The target was the UPF0250 protein DEQ32_07065 from Gammaproteobacteria.

Target sequence: MNELEAPNISFPCDYPIKVVGDTRAGLHEDVYEIVLKHDPSLTTDKVSQRTSRKGNFISISFMLRAVGQEQLEALFDDLKKLEAVRMVL

Starting nanobody, numbered sequentially along the chain: QVQLQESGGGLVQAGGSLRLSCTTSGRISGLIIISWFRQAPGEEREFVGAIQVLVRSTYYADSVKGRFTISRDNAKNTFYLQMNSLKTEDTAVYYCAADTLDSKGSYPYDADYWGQGTQVTVSS

This is the structural model for those sequences.
Amino acid sequence: MNELEAPNISFPCDYPIKVVGDTRAGLHEDVYEIVLKHDPSLTTDKVSQRTSRKGNFISISFMLRAVGQEQLEALFDDLKKLEAVRMVL
Amino acid sequence: QVQLQESGGGLVQAGGSLRLSCTTSGRISGLIIISWFRQAPGEEREFVGAIQVLVRSTYYADSVKGRFTISRDNAKNTFYLQMNSLKTEDTAVYYCAADTLDSKGSYPYDADYWGQGTQVTVSS
Repeated sequence: MNELEAPNISFPCDYPIKVVGDTRAGLHEDVYEIVLKHDPSLTTDKVSQRTSRKGNFISISFMLRAVGQEQLEALFDDLKKLEAVRMVL
Repeated sequence: QVQLQESGGGLVQAGGSLRLSCTTSGRISGLIIISWFRQAPGEEREFVGAIQVLVRSTYYADSVKGRFTISRDNAKNTFYLQMNSLKTEDTAVYYCAADTLDSKGSYPYDADYWGQGTQVTVSS
């Protein structure tokens, strides 16, 4: 059968998230503080960033301690509100 | 061999609407993102929008915000791109693409699965 199936996720788990946004000062710190509110176990060694070849975009990757669907929804909503953020994966 | 498949393209007058559909030729497990792209002749492929299926958050390029909406029909396992208030600038081949949980692709240029595209032509 032709199917588009979401992953089976058992909470709690470590879940990789990527934030893609416009390059600007302070974006990494803004993302870090938002994620910390939703995952108090977050430490700086769980977060990395990369810049695009032209420097126009930044990707911030982190490993979230995911504890539930409502946490993920709230986190994604908060990150999406940042003006420089274009997508959260 | 699994591919996505777009449908619903066609000719429409400016100001009109179309709804594109995205389905699959086989099973795609671990789906997390469905994206829409478009490409006009002689131009680079352009991101249109995406839905993150786990949390159902949506994202749109500035050029289409307020006019285009991505949605899902869970009963039919189909994703849609509703395009309203179409402009001649929206003329392009439209592609859907999918990423899975283990994807190594770099947004916005690379995805695990792609469709063949459907033509949308907006006449003035």

All structures and binding outcomes described here were computed predictions, not measurements.

## Mutant 1: L31K and V55Y

The predicted verdict on L31K with V55Y was a large setback. In the starting design, the first incumbent, CDR1 residue L31 lay against target L4, and CDR2 residue V55 against target helix residues L72, E73 and F76. The mutant could not be placed reliably. Lysine may have spoiled a hydrophobic contact, or tyrosine may have crowded the helix.

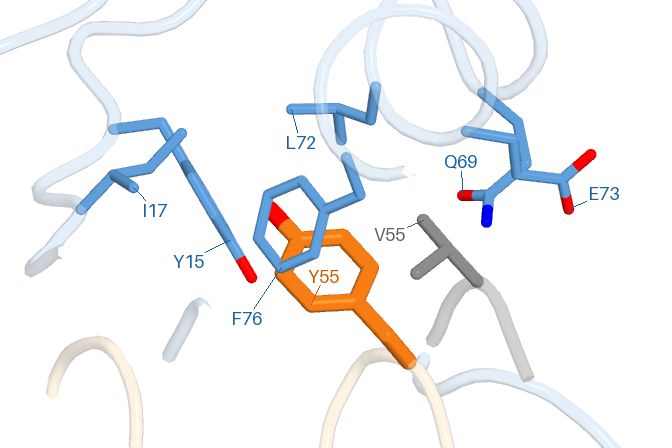
V55Y near target L72, E73 and F76, with the old side chain gray, the new one orange and target residues blue. Throughout, dashed lines are the polar contacts of just the one model drawn; the description keeps to bonds found in a majority of the models.

## Mutant 2: I32W and Y59F

The I32W, Y59F mutant was predicted to engage the target less strongly than the incumbent did. Lacking tyrosine's hydroxyl, CDR2 residue F59 kept its packing but lost the hydrogen bond to the backbone of target V88. CDR1 position 32 switched from target P7 to L89, and binder D62 lost its salt bridge to target R86. Either mutation could have been responsible.

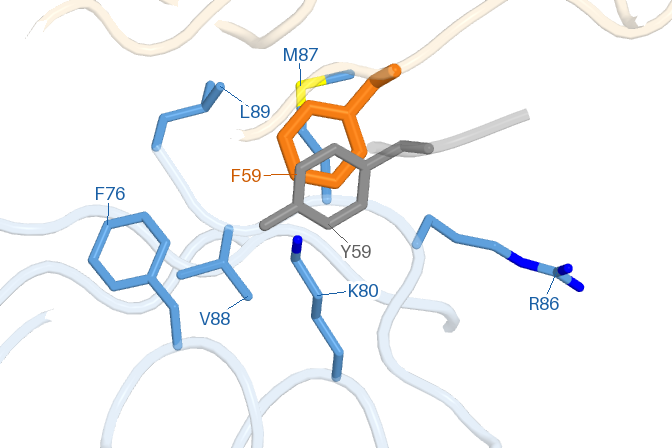
Y59F beside target K80, M87 and V88.

## Mutant 3: G30D and L101I

Versus the incumbent, the G30D, L101I mutant was the stronger predicted binder. In CDR3, L101 had touched only target Y15, whereas I101 also reached I9 and C13. CDR1 position 30 gave up a backbone hydrogen bond to target E5, and the binder shifted, bringing its I32 and Q52 into contact with target Y15. A closer fit around that ring may explain the gain. Both mutations were carried forward.

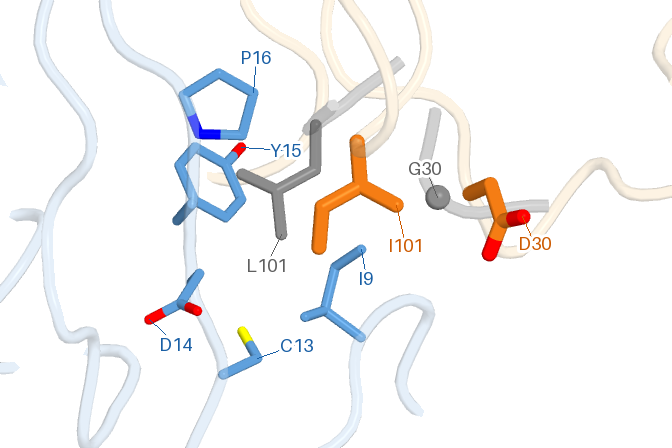
L101I and G30D with target I9, C13 and Y15, the old binder overlaid on the new pose.

## Mutant 4: Q52Y and G105Y

With Q52Y and G105Y present, the binder's modelled hold loosened greatly. CDR2 residue Q52 had hydrogen-bonded to target Y15 while resting against F76 and L89, and CDR3 residue G105 had grazed target K18 and R50. No dependable pose emerged, perhaps because one or both sites lacked room for an aromatic ring.

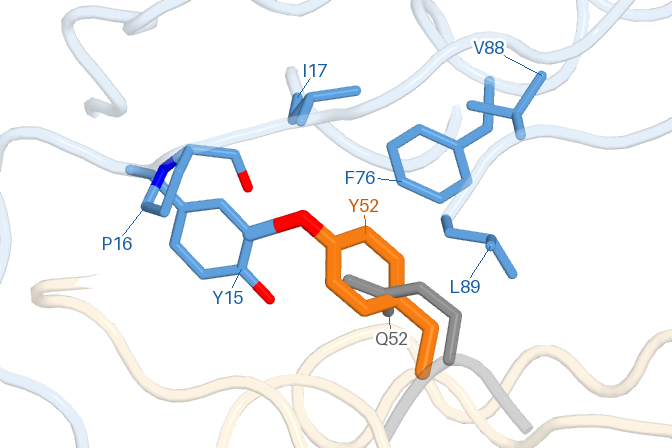
Q52Y among target Y15, F76 and L89.

## Mutant 5: Y59H and Y109W

Y59H with Y109W amounted to a large predicted setback. Binder H59 kept the hydrogen bond to target V88 but lost contact with R86. In CDR3, Y109 had skimmed target F57, while W109 settled against V20 and M87. These contacts did not explain so large a drop.

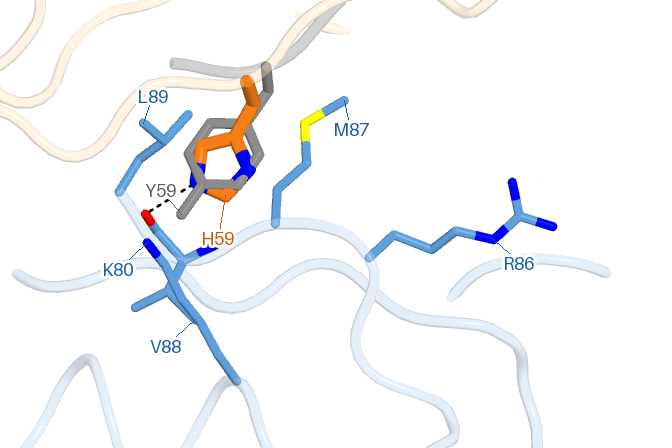
Y59H along target R86, M87, V88 and L89.

## Mutant 6: D30G and Y59T

The D30G, Y59T mutant was computed to bind less strongly than the incumbent. Binder Y59 had covered the target strand from R86 to L89, but the shorter threonine reached only M87 and lost the hydrogen bond. The pose also shifted. Binder position 30 made no lasting contact as either residue, so the missing tyrosine seemed the likelier cause.

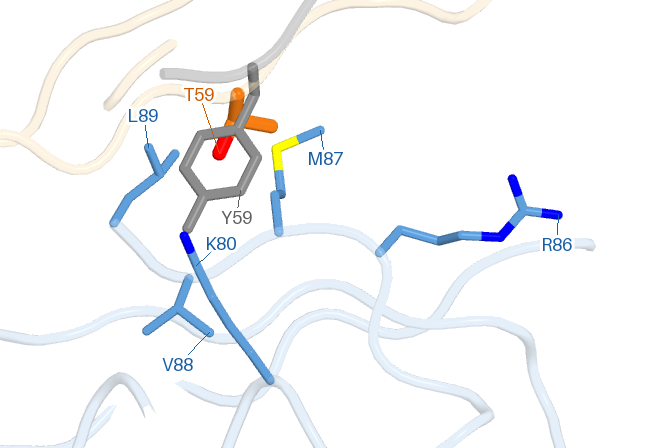
Y59T facing target R86, M87, V88 and L89.

## Mutant 7: V53L and G105S

Against the incumbent, the V53L, G105S mutant was expected to be the stronger binder. In CDR2, V53 had lacked a steady partner, and the longer leucine reached target P7. In CDR3, serine formed a hydrogen bond to target K18, which glycine had only brushed. Either modest addition could have helped, and both passed into the new incumbent.

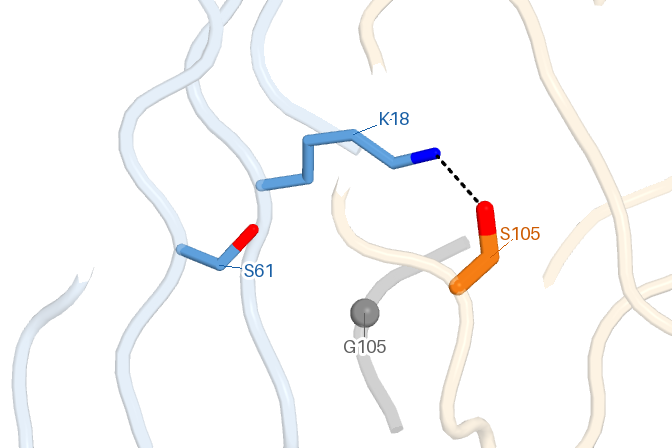
G105S near target K18 and S61.

## Mutant 8: Y59R and Y107W

Once Y59R and Y107W were introduced, the predicted grip weakened sharply, leaving no trustworthy pose. Arginine at binder position 59 would have put a positive charge near target K80 and R86, a plausible source of repulsion. CDR3 residue Y107 had only skirted target K18 and S59, though the bulkier tryptophan may also have interfered.

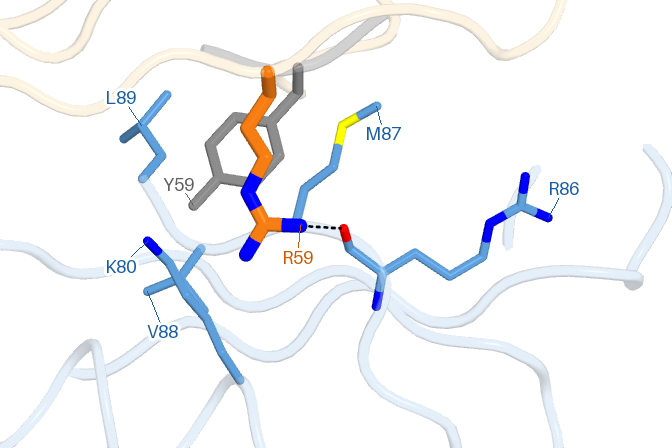
Y59R near target K80, R86 and V88.

## Mutant 9: I101M and Y107D

The computed result for I101M with Y107D was a setback. Binder M101 met target I9 and Y15 just as isoleucine had, and position 107 stayed at the margin of the interface. Elsewhere, binder L53 lost target P7. Flexible methionine may have seated the loops less well than branched isoleucine, but the aspartate could not be excluded.

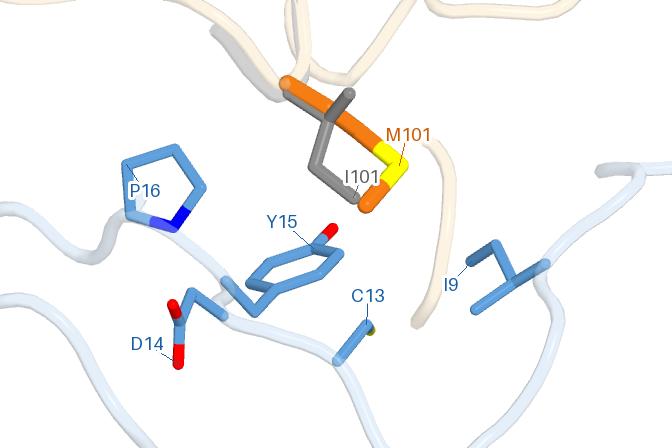
I101M beside target I9 and Y15.

## Mutant 10: I32L and S106D

In the prediction, the I32L, S106D mutant engaged the target far less strongly than the incumbent. CDR3 position 106 exchanged a backbone hydrogen bond to target S59 for a salt bridge with R50. Binder L32 kept target Y15 but traded P16 for P7, and binder I101 slid from target Y15 to P16. The new charge pair apparently did not make up for these disturbances.

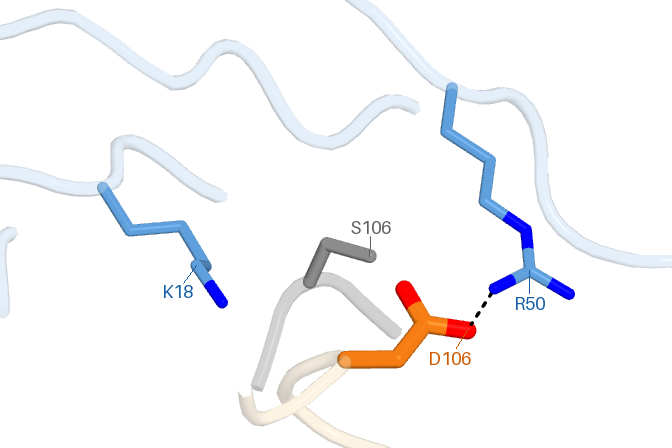
S106D with target K18 and R50, the old binder overlaid on the new pose.

## Mutant 11: L54W and I101Y

Compared with the incumbent, the L54W, I101Y mutant was a much weaker predicted binder. CDR2 residue L54 had nestled among target P7, Y15, Q69 and L72. Tryptophan added target I9 and F11 but lost the backbone hydrogen bond to Q69. Binder Y101 kept isoleucine's partners, while binder I32 and L53 lost target P16 and P7, respectively. Two larger rings around target Y15 may have displaced their neighbours.

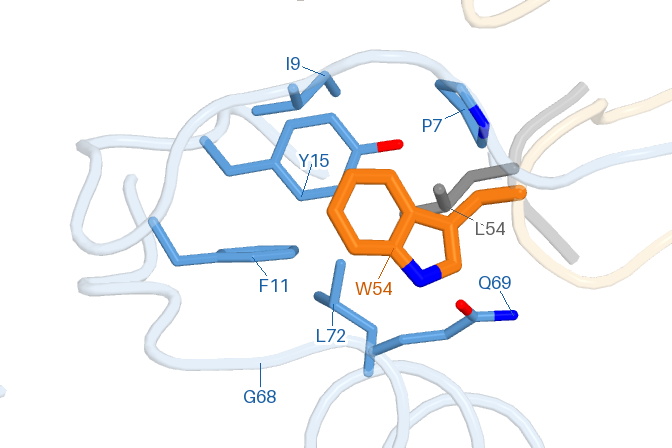
L54W among target P7, I9, F11, Y15, Q69 and L72.

## Mutant 12: I32F and Q52W

With I32F and Q52W in place, the computed hold slackened greatly. Binder I32 had rested on target Y15 and P16, and binder Q52 had hydrogen-bonded to the same tyrosine. The mutant had no reliable placement from which to read new contacts, but crowding around target Y15 was again a reasonable inference.

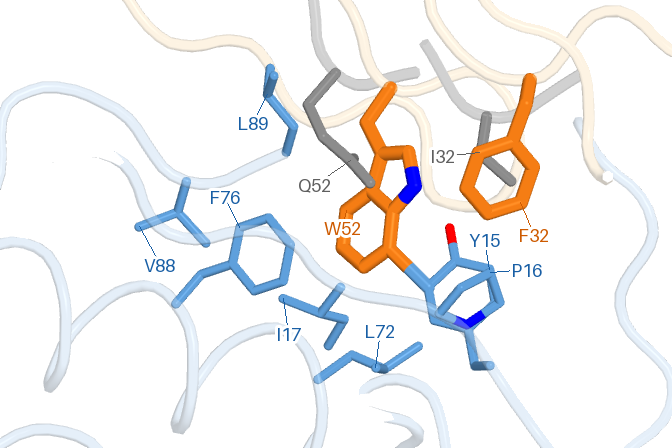
Q52W and I32F with target Y15, P16, F76 and L89.

## Mutant 13: S103G and S106N

S103G with S106N came out as a neutral change in the prediction, so the incumbent stayed. CDR3 residue S103 had scarcely met target P16, leaving little for glycine to lose. The backbone hydrogen bond at binder position 106 moved from target S59 to S61, and binder P108 picked up target K18. This stretch seemed able to swap comparable contacts.

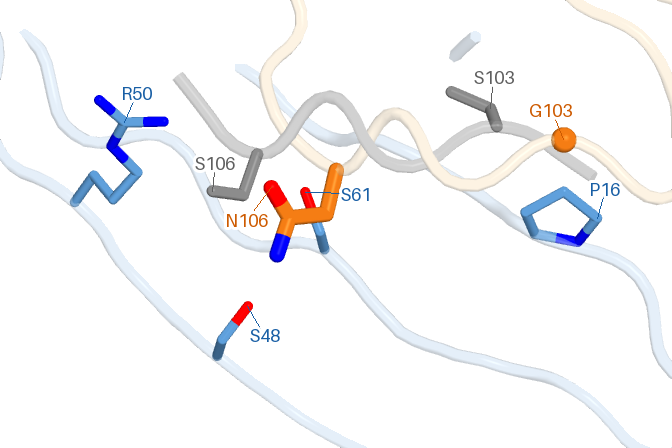
S106N and S103G with target P16, R50 and S61.

## Mutant 14: Q52L and Y59G

The Q52L, Y59G mutant was modelled as engaging the target less strongly than the incumbent. Binder L52 still touched target F76 and L89 but could not hydrogen-bond to Y15, and binder G59 surrendered nearly all contact with the target strand. The binder shifted and gained contacts through its S57, Y107 and P108, which may have cushioned the loss.

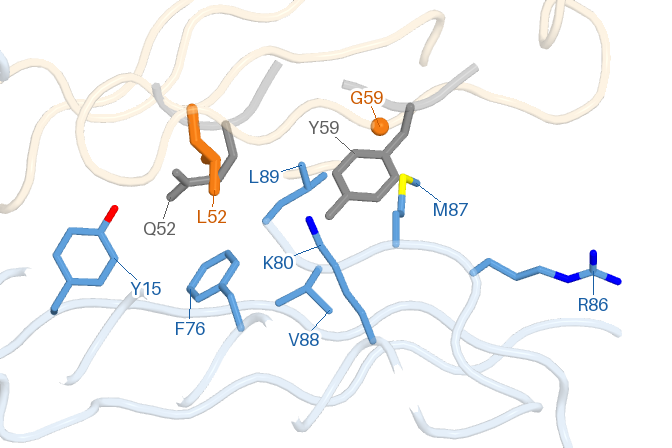
Q52L and Y59G with target Y15, F76, M87 and L89.

## Mutant 15: S29N and Y107H

Versus the incumbent, the S29N, Y107H mutant was predicted to bind about equally well, and it was not adopted. CDR1 position 29 lost its backbone hydrogen bond with target N8. Binder H107, replacing a loosely engaged tyrosine, made hydrogen bonds with target K18 and R50. The gains and losses may have cancelled, or neither mattered much.

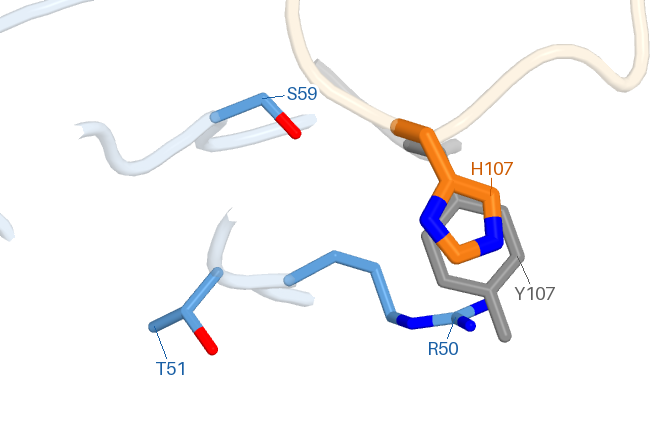
Y107H near target R50, T51 and S59.

## Mutant 16: S103D and Y109Q

When S103D and Y109Q were present, the binder's predicted hold loosened. In the incumbent, Y109 leaned on target F57 and S103 lightly touched target P16, but neither replacement found a steady partner. Binder I32 also lost target P16, and binder L53 lost target P7. The aromatic contact may have helped steady the whole binder, although its effect was not isolated.

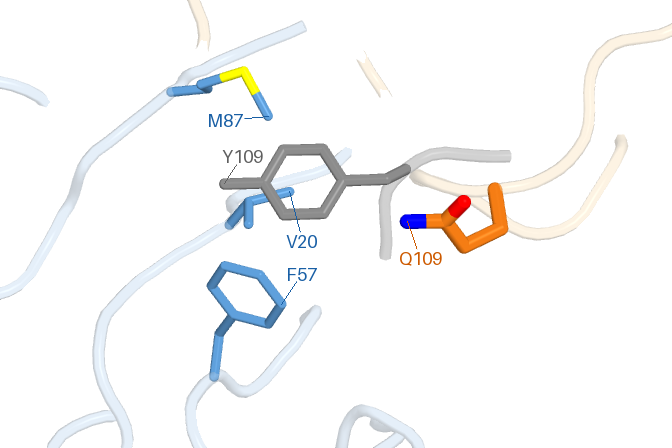
Y109Q beside target V20, F57 and M87.

## Mutant 17: Q52N and P108L

The predicted outcome for Q52N with P108L was a setback. One methylene shorter than glutamine, binder N52 hardly reached target Y15, F76 and L89, and its hydrogen bond was gone. CDR3 position 108 moved from target V20 to M87, and binder S57 lost its hydrogen bond to target K80. New contacts, including a salt bridge from binder D110 to target R50, apparently did not compensate.

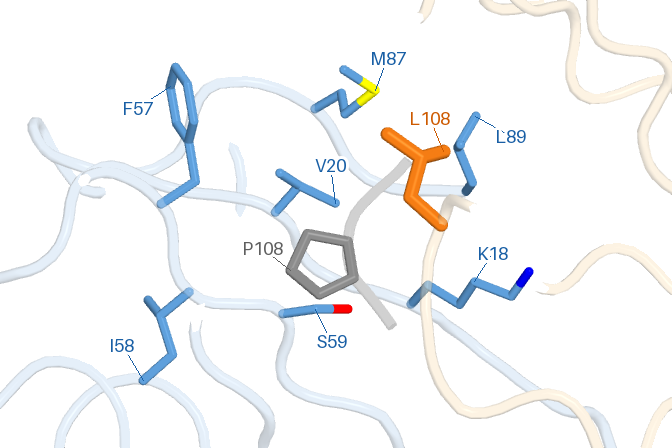
P108L among target V20, F57 and M87.

## Mutant 18: Q52Y and L54S

The Q52Y, L54S mutant was expected to bind far less strongly than the incumbent, and it yielded no credible pose. Tyrosine may have overfilled the space by target Y15, F76 and L89, while small, polar serine was unlikely to replace leucine's packing against target P7, Y15 and L72.

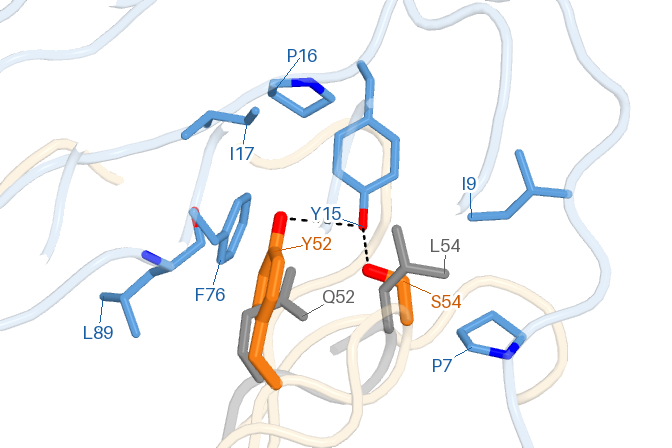
Q52Y and L54S with target P7, Y15, F76 and L89.

## The resulting design

Mutant 7 was the best overall. It carried G30D, V53L, L101I and G105S, had a confidently modelled interface, and was predicted to bind far better than the starting nanobody.

Final sequence: QVQLQESGGGLVQAGGSLRLSCTTSGRISDLIIISWFRQAPGEEREFVGAIQLLVRSTYYADSVKGRFTISRDNAKNTFYLQMNSLKTEDTAVYYCAADTIDSKSSYPYDADYWGQGTQVTVSS

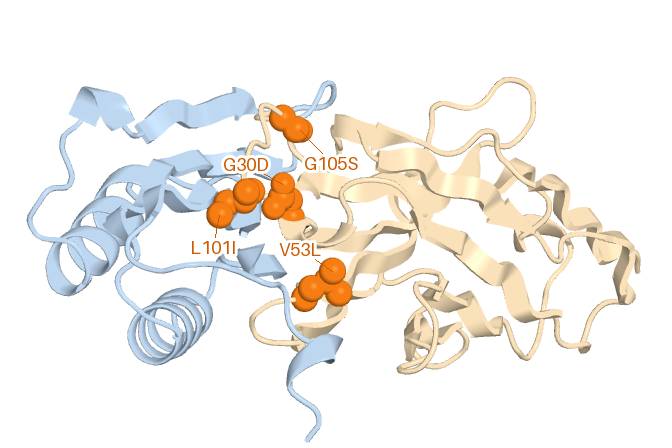
The final complex, with the target pale blue, the binder pale orange and side chains that differ from the start as orange spheres.

## What this target wants

Because mutations came in pairs, preferences at single positions remained inferences. The predictions favored medium-sized aliphatic side chains at binder I32, L53, L54 and I101, covering target Y15 and nearby P7, I9 and P16, with binder V55 against the target helix. At binder position 52 they favored glutamine, long and polar enough to hydrogen-bond to target Y15. At binder position 59 they favored tyrosine, which both lay along target R86 to L89 and bonded to the V88 backbone. Every mutant that replaced Q52 or Y59 fared worse.

In CDR3, the favored design offered a small polar S105 to target K18, P108 to target V20 and an aromatic Y109 to target F57. Binder positions 29, 103, 106 and 107 tolerated some mild substitutions. The predictions argued against aspartate at binder positions 103, 106 and 107, against arginine near target K80 and R86, and above all against large aromatic residues around target Y15, even when they added contacts.